# Nanobody CDR Review for a YqcC Family Protein

The target is a YqcC family protein from Cellvibrionaceae, and the binder is a nanobody. Both chains are numbered sequentially as shown, not by an antibody scheme.

Target sequence: MNKQRAAIAVLLFKLETELRELQLWQNQPPSKEALASTQPFCLDTLELHQWLQFVFIKRISQLLDSGGALPNRCDITPYAEEYWPSSDSSFESLLSCLRQLDAAFVDNG

Starting binder, the first baseline: DVQLVESGGGLVQPGGSLRLSCAASGRISDDYIDGWFRQAPGKAREFVVAIYDEDTEVDAVSLEGRFTISRDNAKNTVYLQINSLRPEDTAVYYCASSLTDGGKTFSWFERKIYWGQGTLVTVSS

Modelled complex:
């Protein structure tokens, strides 16, 4: 596993722990209909933490496990910063993790 | 089940160094992410550093590289080297571990994060 892929794997681990510490990690998945949304981030059917858990982490983990090609960019941070405003410091660690993830997908050679 | 036991905490003076150990048992492969977290009194637990293989580690940017993780798979032990200790580093330090290939189900049923009991580091002049 190259350095980019290993860093992303560690950051997904960090992301899961951030969601758990905020009590945003849930046992029951959203409905199949909610997960089939065609909107960015499933914003019409999912909360952002649900999208992170059941769509983003799952898909990236599957690509890492299979050796599949990773996206060249994810751009989660702009949406997340609107969703969880920086005025609420309880989300700062989560937002920092998402900034690290966005940076890690950009190939810096 | 994976069990993690931290050791090596104690009282140190500012500017000092300390090495923590995390003995792991019950692992089914070498394919774990291992990490260190800490919780200062009255604060939320925070990420310190994690490693996937000998060549890849990710640390918290705010810790300025003073924390280095390593592991010895032959001994099933994870280490945290803490340098240039400051009073704000006083915390209970936890080792954590998660299998990277265990999340093949949609709901991540089998993916687990294992935690140790923690070891206290006190930095005091």
């Amino acid at each position: 596993m190259n350095k980019q892929r290993a860093a992303i794997a560690v950051l997904l681990f960090k992301l899961e722990t951030e969601l758990r510490e905020l009590q945003l990690w849930q046992n029951q998945p959203p409905s199949k209909e909610a997960l089939a949304s065609t909107q960015p981030f499933c914003l019409d059917t999912l909360e952002l933490h649900q999208w992170l858990q059941f769509v983003f982490i799952k898909r990236i983990s599957q690509l890492l496990d299979s050796g599949g090609a990773l996206p060249n960019r994810c751009d989660i941070t702009p949406y997340a910063e609107e969703y969880w405003p920086s005025s609420d410091s309880s989300f700062e660690s989560l937002l920092s993790c998402l900034r690290q993830l966005d940076a890690a997908f950009v190939d810096n050679g | 089940d994976v069990q993690l036991v931290e050791s090596g905490g104690g009282l140190v003076q500012p500017g000092g160094s300390l090495r923590l150990s995390c003995a792991a048992s019950g692992r089914i492969s070498d394919d774990y992410i291992d990490g260190w977290f800490r919780q200062a009194p009255g604060k939320a637990r925070e990420f310190v550093v994690a490693i996937y293989d000998e060549d890849t580690e990710v640390d918290a940017v705010s810790l300025e590289g003073r924390f280095t993780i390593s592991r010895d798979n032959a001994k099933n032990t994870v280490y945290l080297q803490i340098n240039s200790l400051r009073p704000e580093d006083t915390a209970v330090y936890y080792c954590a571990s998660s299998l990277t290939d265990g999340g093949k189900t949609f709901s991540w049923f089998e993916r687990k994060i294992y935690w140790g009991q923690g070891t206290l580091v006190t930095v005091s002049s």

The structures and the binding outcomes below are all computed, the outcomes coming from how well a structure prediction model rates each interface; nothing here is measured.

## CDR2 and CDR3 around Phe13

The first mutant carries two substitutions: histidine in place of Tyr52 in CDR2, and valine in place of Ile113 in CDR3. In the baseline, Tyr52 lies against the target's Met1 and Ala6, while Ile113 covers the target's Phe13 and Glu16. The pair makes predicted binding much weaker, so the baseline stays. The model does not settle on a placement for this mutant, leaving no new contacts to read. Histidine is more polar than tyrosine and valine is smaller than isoleucine, so either change could plausibly cost nonpolar contact, and the mutant cannot say which matters more.

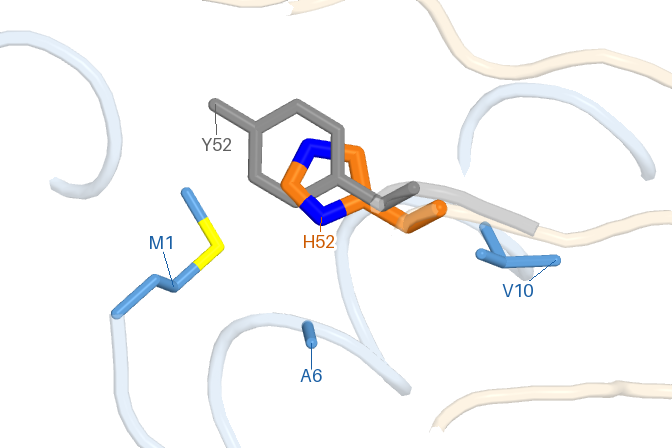
Histidine in place of Tyr52, with the old side chain gray, the new one orange and the target's Met1, Ala6 and Val10 blue. Each close-up shows one of several predicted models, with close polar atoms joined by dashes; the text follows the consensus of the predictions, so the two can differ.

The next mutant changes Ile113 alone, to glutamate. The old side chain has the same neighbors as before, Phe13 and Glu16 of the target. In silico, the Glu113 variant's affinity declines sharply relative to the running best, and the baseline is kept. Again no reliable placement emerges. The likely reason is charge: glutamate brings a negative group to a spot beside the target's own Glu16 and gives up the greasy surface that met Phe13.

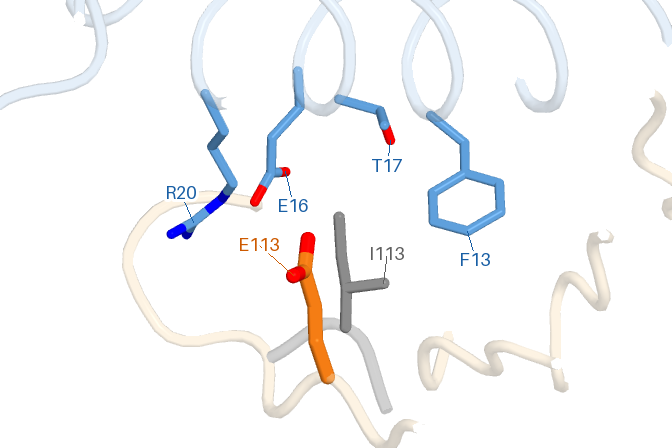
Glutamate in place of Ile113, near the target's Phe13, Glu16, Thr17 and Arg20.

## Ile33 in CDR1

Attention moves to CDR1, with arginine in place of Ile33. The isoleucine sits against Ala9, Val10 and Phe13 on a target helix. With Arg33, this binder is predicted to grip the target far worse, and the baseline does not change. The model offers no trustworthy pose. A long, charged side chain is probably a poor match for three nonpolar neighbors.

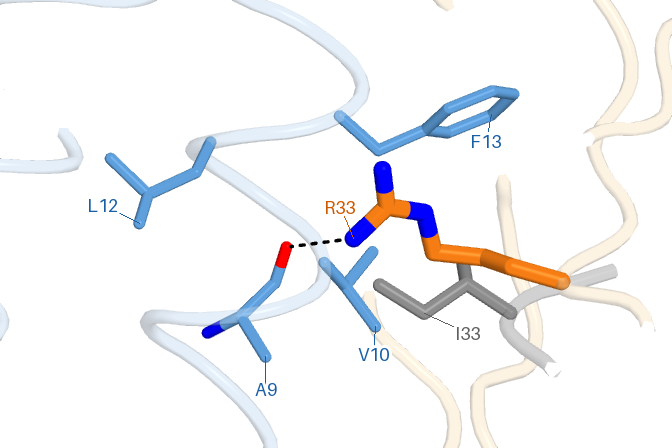
Arginine in place of Ile33, near the target's Ala9, Val10, Leu12 and Phe13.

The same position is then cut down, with alanine in place of Ile33. The contacts at stake are again Ala9, Val10 and Phe13. Alanine at 33 / the target: strongly unfavorable, by prediction. The baseline remains in place, and the mutant's own contacts cannot be read with confidence. Alanine is nonpolar, so polarity is not the problem here; the more likely loss is bulk.

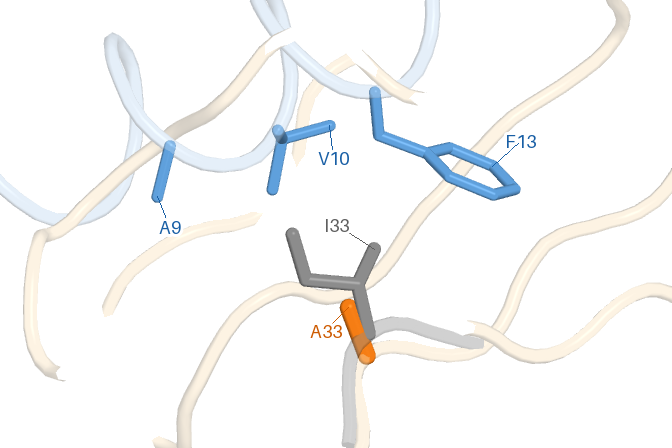
Alanine in place of Ile33, with the variant laid onto the earlier design's pose, near the target's Ala9, Val10 and Phe13.

## Ile51 in CDR2

Ile51 is a CDR2 residue whose only contact with the target is a light one, at Val10. This mutant puts leucine in its place. The substitution makes predicted binding weaker, though the drop is less severe than those before it, and the baseline holds. There is no dependable pose to inspect. Leucine and isoleucine are equally nonpolar and the same size, so a difference in side-chain shape is the remaining suspect, but so slight a contact does not really explain the result.

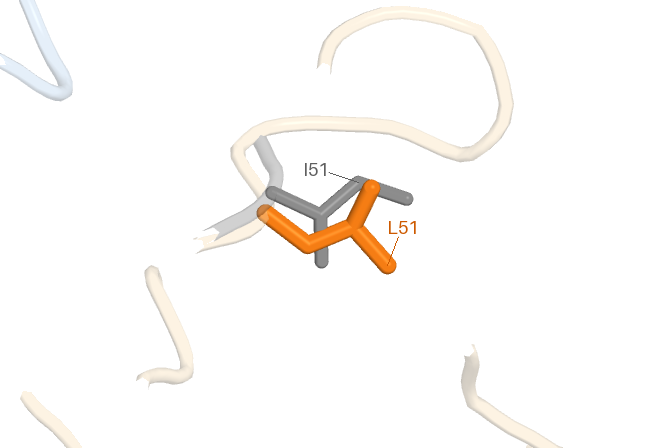
Leucine in place of Ile51, with no target residue close enough to be drawn.

## Arg111 and the Glu16 side

Arg111, in CDR3, forms a salt bridge with the target's Glu16. The next mutant has glycine in place of Arg111. In silico, the Gly111 variant's affinity declines heavily relative to the running best, so the baseline is retained. The model loses confidence in where the binder sits. Glycine has no side chain to offer, and losing the positive charge opposite Glu16 is the probable cost.

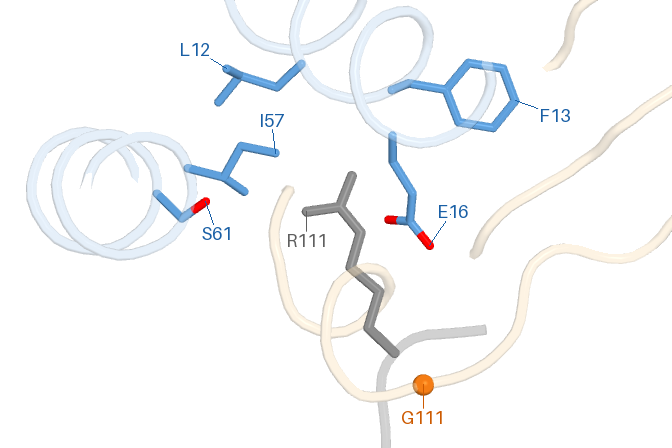
Glycine in place of Arg111, near the target's Leu12, Phe13, Glu16, Ile57 and Ser61.

A triple mutant follows: asparagine in place of Tyr52, serine in place of Thr100 and lysine in place of Arg111. Tyr52 rests on the target's Met1 and Ala6, Thr100 in CDR3 makes only glancing contact with Asp65, and Arg111 pairs with Glu16. With these three substitutions, this binder is predicted to grip the target far worse, and the baseline stands. No firm placement is available. Lysine keeps the positive charge at 111, so charge loss there cannot be the explanation; the loss of tyrosine's aromatic ring may contribute, but the three effects are not separated.

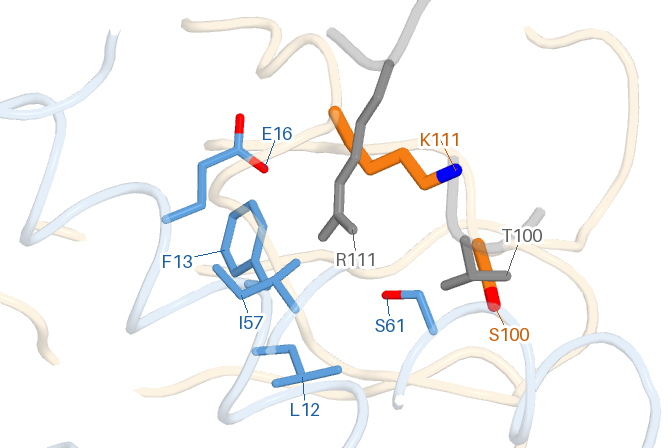
Lysine in place of Arg111 and serine in place of Thr100, with the variant laid onto the earlier design's pose, near the target's Leu12, Phe13, Glu16, Ile57 and Ser61.

The review returns to CDR1 with threonine in place of Ile33, the residue set against Ala9, Val10 and Phe13. Threonine at 33 / the target: strongly unfavorable, by prediction. The baseline carries on, and the mutant's pose is too uncertain to describe. Threonine is smaller than isoleucine and carries a hydroxyl group, and either difference could weaken a nonpolar contact.

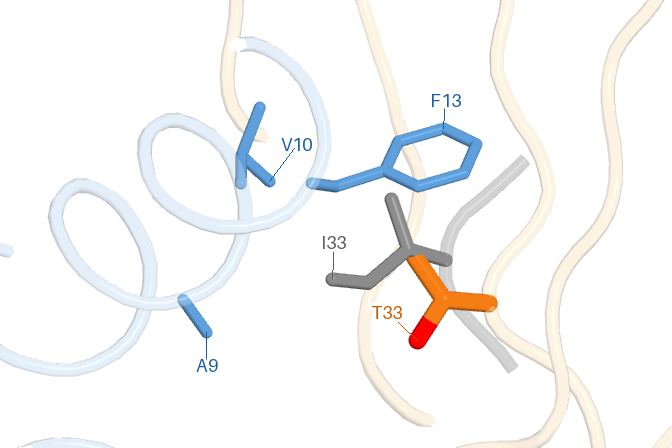
Threonine in place of Ile33, near the target's Ala9, Val10 and Phe13.

The next mutant combines phenylalanine in place of Val58 with tyrosine in place of Arg111. Val58, in CDR2, touches the target's Val10 and Leu11; Arg111 holds its salt bridge to Glu16. Together the substitutions make predicted binding much weaker, and the baseline is unchanged. The model commits to no pose. Tyrosine cannot supply arginine's positive charge, and phenylalanine may be too large where valine fits, but the two contributions stay entangled.

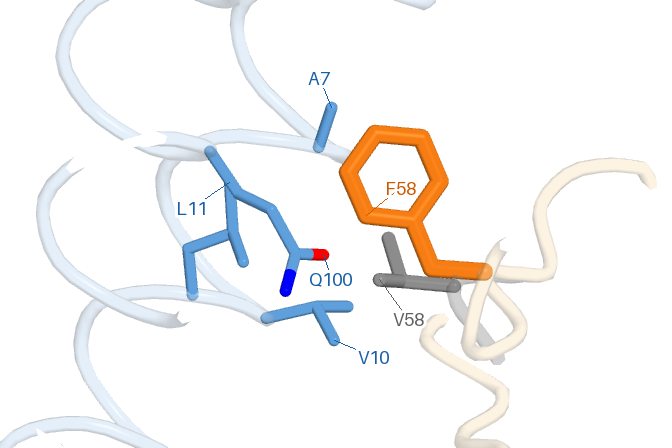
Phenylalanine in place of Val58, near the target's Ala7, Val10, Leu11 and Gln100.

## The CDR3 loop, Gly103 to Phe109

Phe106 is in CDR3 and has no lasting contact with the target. This mutant places threonine there. In silico, the Thr106 variant's affinity improves over the running best, and it becomes the new baseline. Threonine makes no steady contact either. The one recorded gain is elsewhere: the backbone of the binder's Gly103 now hydrogen-bonds to the target's Asp65. That may be part of the benefit, but the contacts at 106 itself do not account for it.

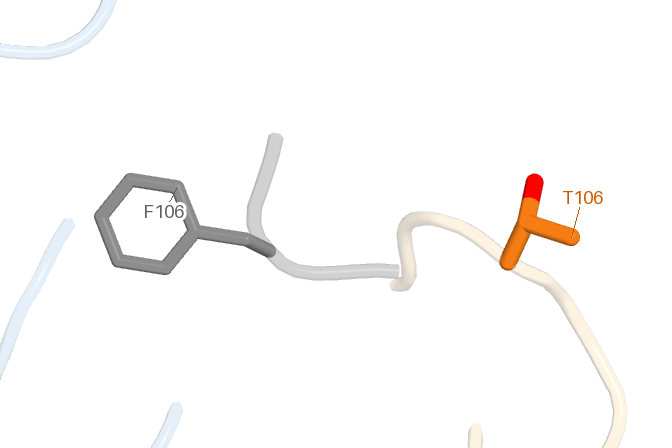
Threonine in place of Phe106, with the old binder laid onto the new pose and no target residue close enough to be drawn.

Three substitutions come next: methionine in place of Ala50, arginine in place of Gly103 and leucine in place of Phe109. Ala50, in CDR2, lies against Phe13; Gly103 has its new backbone bond to Asp65; Phe109, in CDR3, sits on the target's Phe54. With this trio, the binder is predicted to grip the target far worse, and the Thr106 design remains the baseline. No pose can be trusted. Methionine may crowd the space beside Phe13, and leucine gives up an aromatic ring facing Phe54, but the blame cannot be divided.

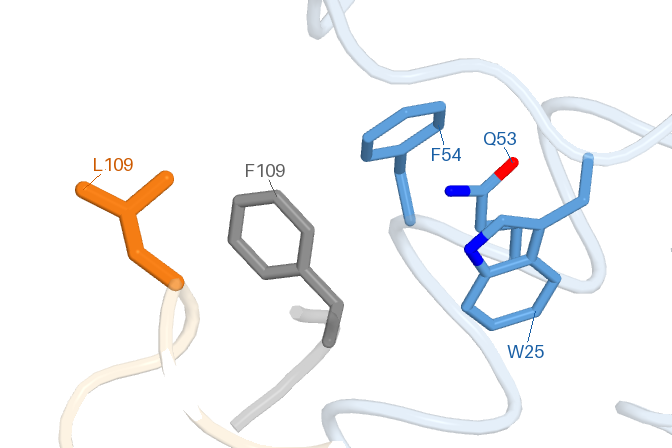
Leucine in place of Phe109, with the variant laid onto the earlier design's pose, near the target's Trp25, Gln53 and Phe54.

Another triple mutant has serine in place of Glu57, threonine in place of Gly103 and isoleucine in place of Arg111. Glu57, in CDR2, has no steady target contact; Gly103 keeps its backbone bond to Asp65; Arg111, in this baseline, only grazes Glu16 and Arg20. The trio / the target: strongly unfavorable, by prediction. The baseline is not replaced, and the new contacts are unreadable. Isoleucine removes a positive charge near Glu16, which is one plausible cost among three changes.

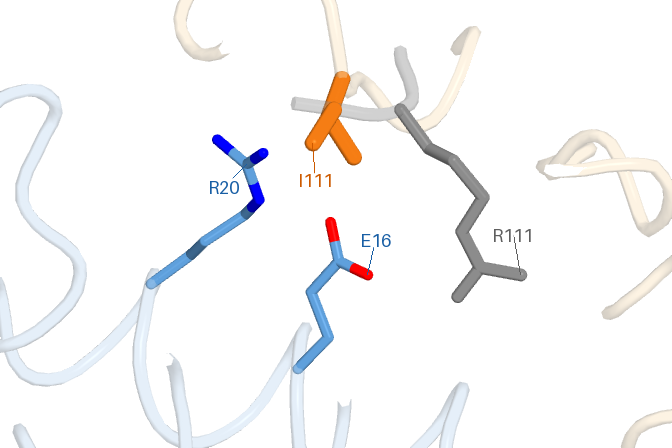
Isoleucine in place of Arg111, with the variant laid onto the earlier design's pose, near the target's Glu16 and Arg20.

The following mutant sets phenylalanine at two positions, in place of Asp53 in CDR2 and in place of Trp108 in CDR3. Asp53 has no steady contact, whereas Trp108 covers the target's Ile57, Lys58 and Ser61. The pair makes predicted binding stronger and is carried forward as the baseline. Phe53 now meets Met1, and Phe108 touches Trp25, Ile57 and Lys58. Swapping a charged side chain for a nonpolar one beside Met1 is a likely help, although the two substitutions are not tested apart.

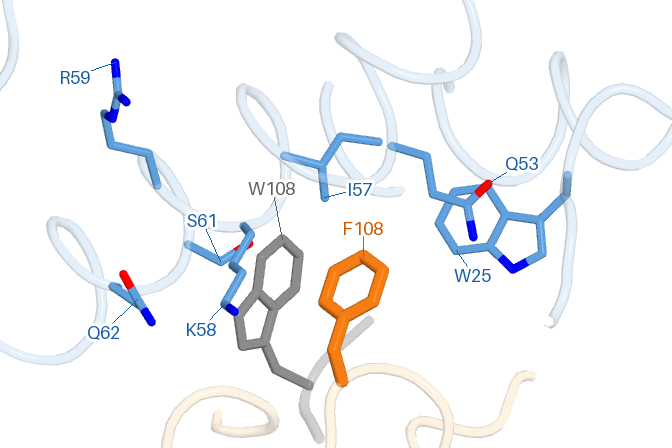
Phenylalanine in place of Trp108, near the target's Trp25, Gln53, Ile57, Lys58, Arg59, Ser61 and Gln62.

## Position 100 and the Asp65 side

Thr100 makes slight contact with the target's Asp65. Here arginine takes its place, as a single substitution. In silico, the Arg100 variant's affinity improves over the running best, and the design becomes the baseline. Arg100 forms a salt bridge with Asp65. Phe109 also gains contact with Gln53, while Phe108 loses Trp25. The attraction between opposite charges at 100 is the simplest explanation.

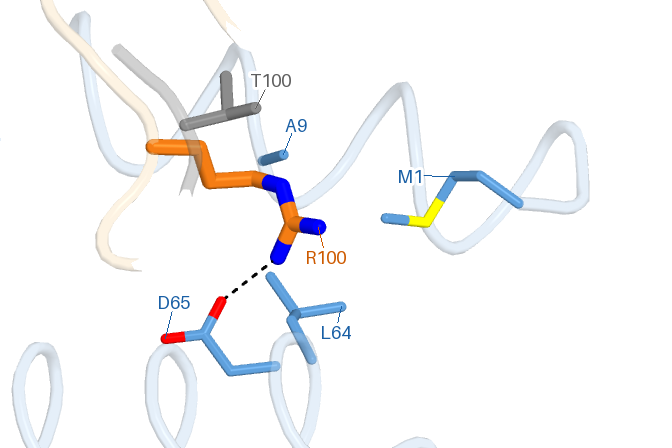
Arginine in place of Thr100, near the target's Met1, Ala9, Leu64 and Asp65.

The next mutant brings threonine in place of Asp59 in CDR2, lysine in place of Arg100 and serine in place of Phe108. Asp59 has no steady contact, Arg100 is paired with Asp65, and Phe108 lies over Ile57, Lys58 and Ser61. With these substitutions, this binder is predicted to grip the target far worse, so the Arg100 design stays as the baseline. Lys100 only skims Asp65, and neither Thr59 nor Ser108 has a steady contact. Ile113 gains Thr17, but Phe109 loses Gln53. The weakened ionic contact at 100 is a probable contributor, not a proven sole cause.

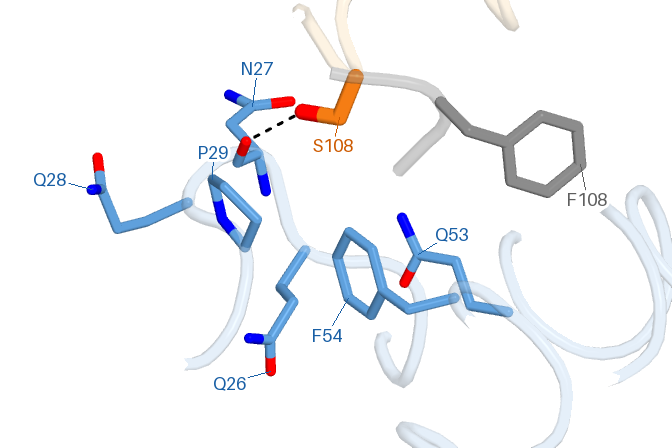
Serine in place of Phe108, with the old binder laid onto the new pose, near the target's Gln26, Asn27, Gln28, Pro29, Gln53 and Phe54.

Leucine in place of Glu57 is then joined by isoleucine in place of Phe109. Glu57 still has no steady contact, and Phe109 covers Gln53, Phe54 and Lys58. The pair / the target: no clear effect, by prediction. The baseline is kept. The whole pose shifts: Leu57 reaches Val10 and Leu11, Ile109 merely brushes Asn27 and Pro29, Asp55 meets Ala6, Asp59 forms a salt bridge with Lys14, and Phe108 trades Ile57 and Ser61 for Phe54. New nonpolar contact at 57 may offset what is lost at 109.

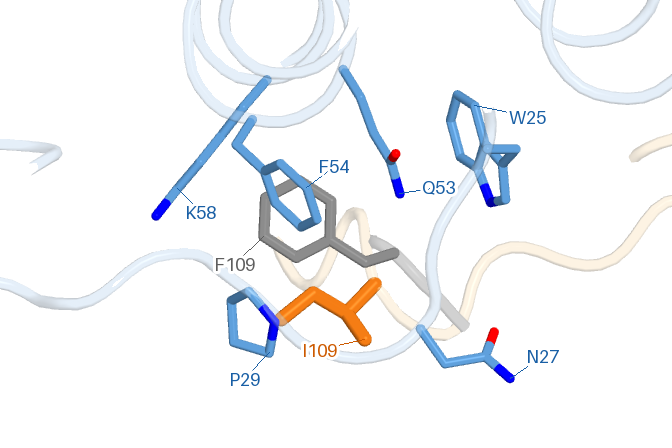
Isoleucine in place of Phe109, near the target's Trp25, Asn27, Pro29, Gln53, Phe54 and Lys58.

Another triple mutant places glutamate at Phe53, tyrosine at Asp59 and lysine at Phe108. Phe53 lies on Met1, Asp59 has no steady contact, and Phe108 touches Ile57, Lys58 and Ser61. Together they make predicted binding stronger, and this design becomes the baseline. Glu53 has faint contact with Met1 and Ala6, Tyr59 has faint contact with Gln100, and Lys108 has none that lasts. Phe109 loses Gln53, but Asp55 gains a salt bridge to the target's Lys3 and Arg100 now also rests on Ala9. The new charge pairing at Asp55 may outweigh the lost contacts, though no single substitution can be credited.

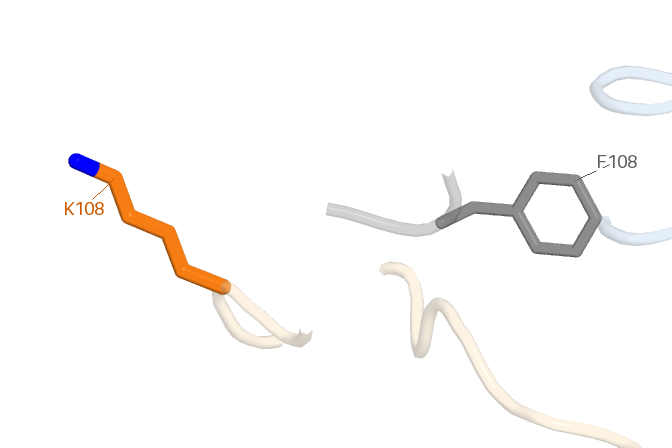
Lysine in place of Phe108, with the old binder laid onto the new pose and no target residue close enough to be drawn.

The next mutant has serine in place of Thr56, asparagine in place of Arg100 and proline in place of Asp101. Thr56, in CDR2, touches Ala6 and Ala7. Arg100 lies on Met1 and Ala9 and pairs with Asp65, while Asp101 sits close to that same Asp65, like charge near like. In silico, the triple variant's affinity declines sharply relative to the running best, and the baseline survives. Ser56 has no steady contact, Asn100 keeps only Met1, and Tyr52 loses Ala9. Pro101 does gain Ser61 and Leu64. Asparagine is uncharged, so the lost ionic pairing with Asp65 is a likely part of the cost.

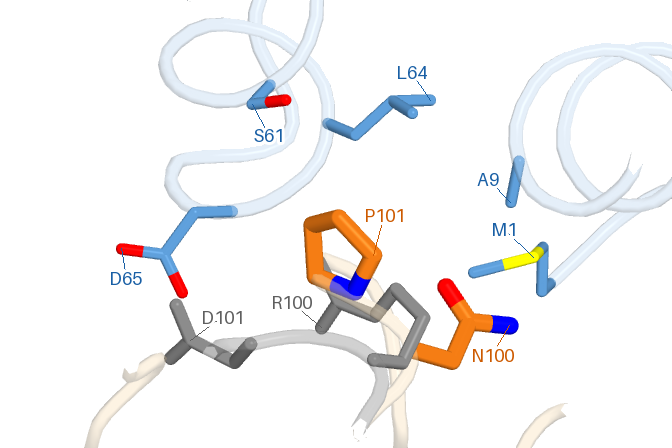
Asparagine in place of Arg100 and proline in place of Asp101, near the target's Met1, Ala9, Ser61, Leu64 and Asp65.

## Position 98, facing Phe13

Ser98, in CDR3, lies against the target's Phe13. This mutant has threonine there instead. With Thr98, this binder is predicted to grip the target better, and it replaces the baseline. Thr98 keeps the same partner, Phe13. Its extra methyl group probably adds a little nonpolar surface without giving up the hydroxyl.

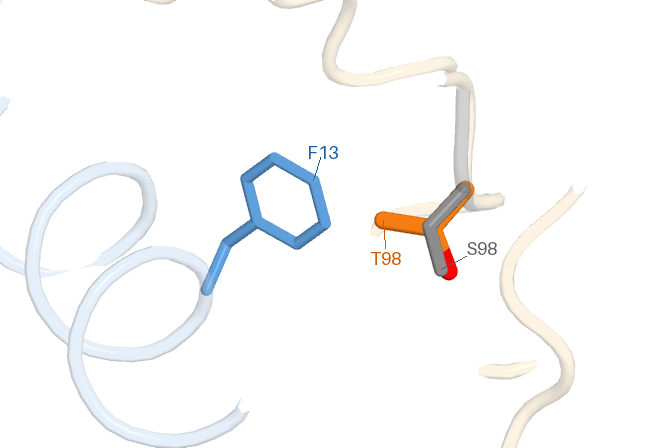
Threonine in place of Ser98, near the target's Phe13.

## The resulting design

The Thr98 mutant is the best design overall, with predicted binding far stronger than the starting binder's. It differs from that binder at positions 53, 59, 98, 100, 106 and 108.

Final binder: DVQLVESGGGLVQPGGSLRLSCAASGRISDDYIDGWFRQAPGKAREFVVAIYEEDTEVYAVSLEGRFTISRDNAKNTVYLQINSLRPEDTAVYYCASTLRDGGKTTSKFERKIYWGQGTLVTVSS

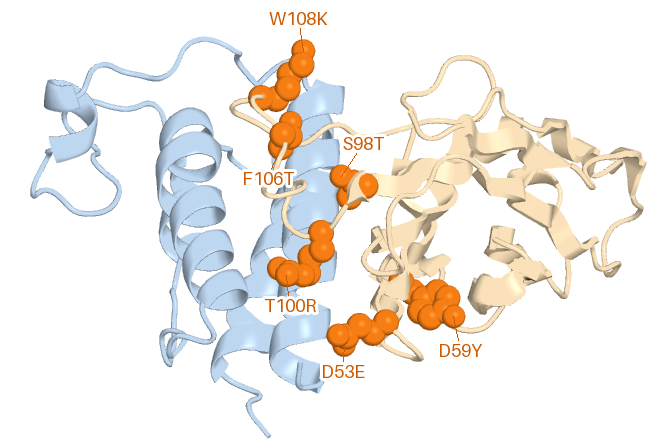
The whole final complex, with the target pale blue, the binder pale orange and the side chains that differ from the start shown as orange spheres.

## What this target wants from a binder

The predictions favor a nonpolar center around the target's Phe13, Val10 and Ala9. Ile33 is the clearest case: arginine, alanine and threonine each fail there alone, so the position appears to need a side chain that is both bulky and nonpolar. Position 113 also favors isoleucine. Glutamate fails there alone, while valine is tested only beside a change at Tyr52. At 98, a small side chain works, with threonine favored over serine.

Charge matters around that center. Position 111 favors arginine facing Glu16: glycine fails alone, and lysine, tyrosine and isoleucine fail only in combinations. Position 100 favors arginine facing Asp65, a gain seen in isolation; lysine and asparagine there appear only in weaker combinations. Asp55 facing Lys3 is a useful pairing in the final model, though it is never tested directly.

Some positions call for caution. Tyr52, Thr56 and Val58 touch the target's Met1 to Leu11 stretch and are best left alone, although their changes are never isolated. Ile51 resists even leucine. Positions 53 and 108 accept quite different side chains within improved combinations, so neither supports a firm rule, and serine at 108 appears only in a failed trio. Replacing Phe106 with threonine helps for reasons the contacts leave mostly open. Above all, the predictions advise against putting negative charge beside Glu16, or polar or undersized side chains at position 33.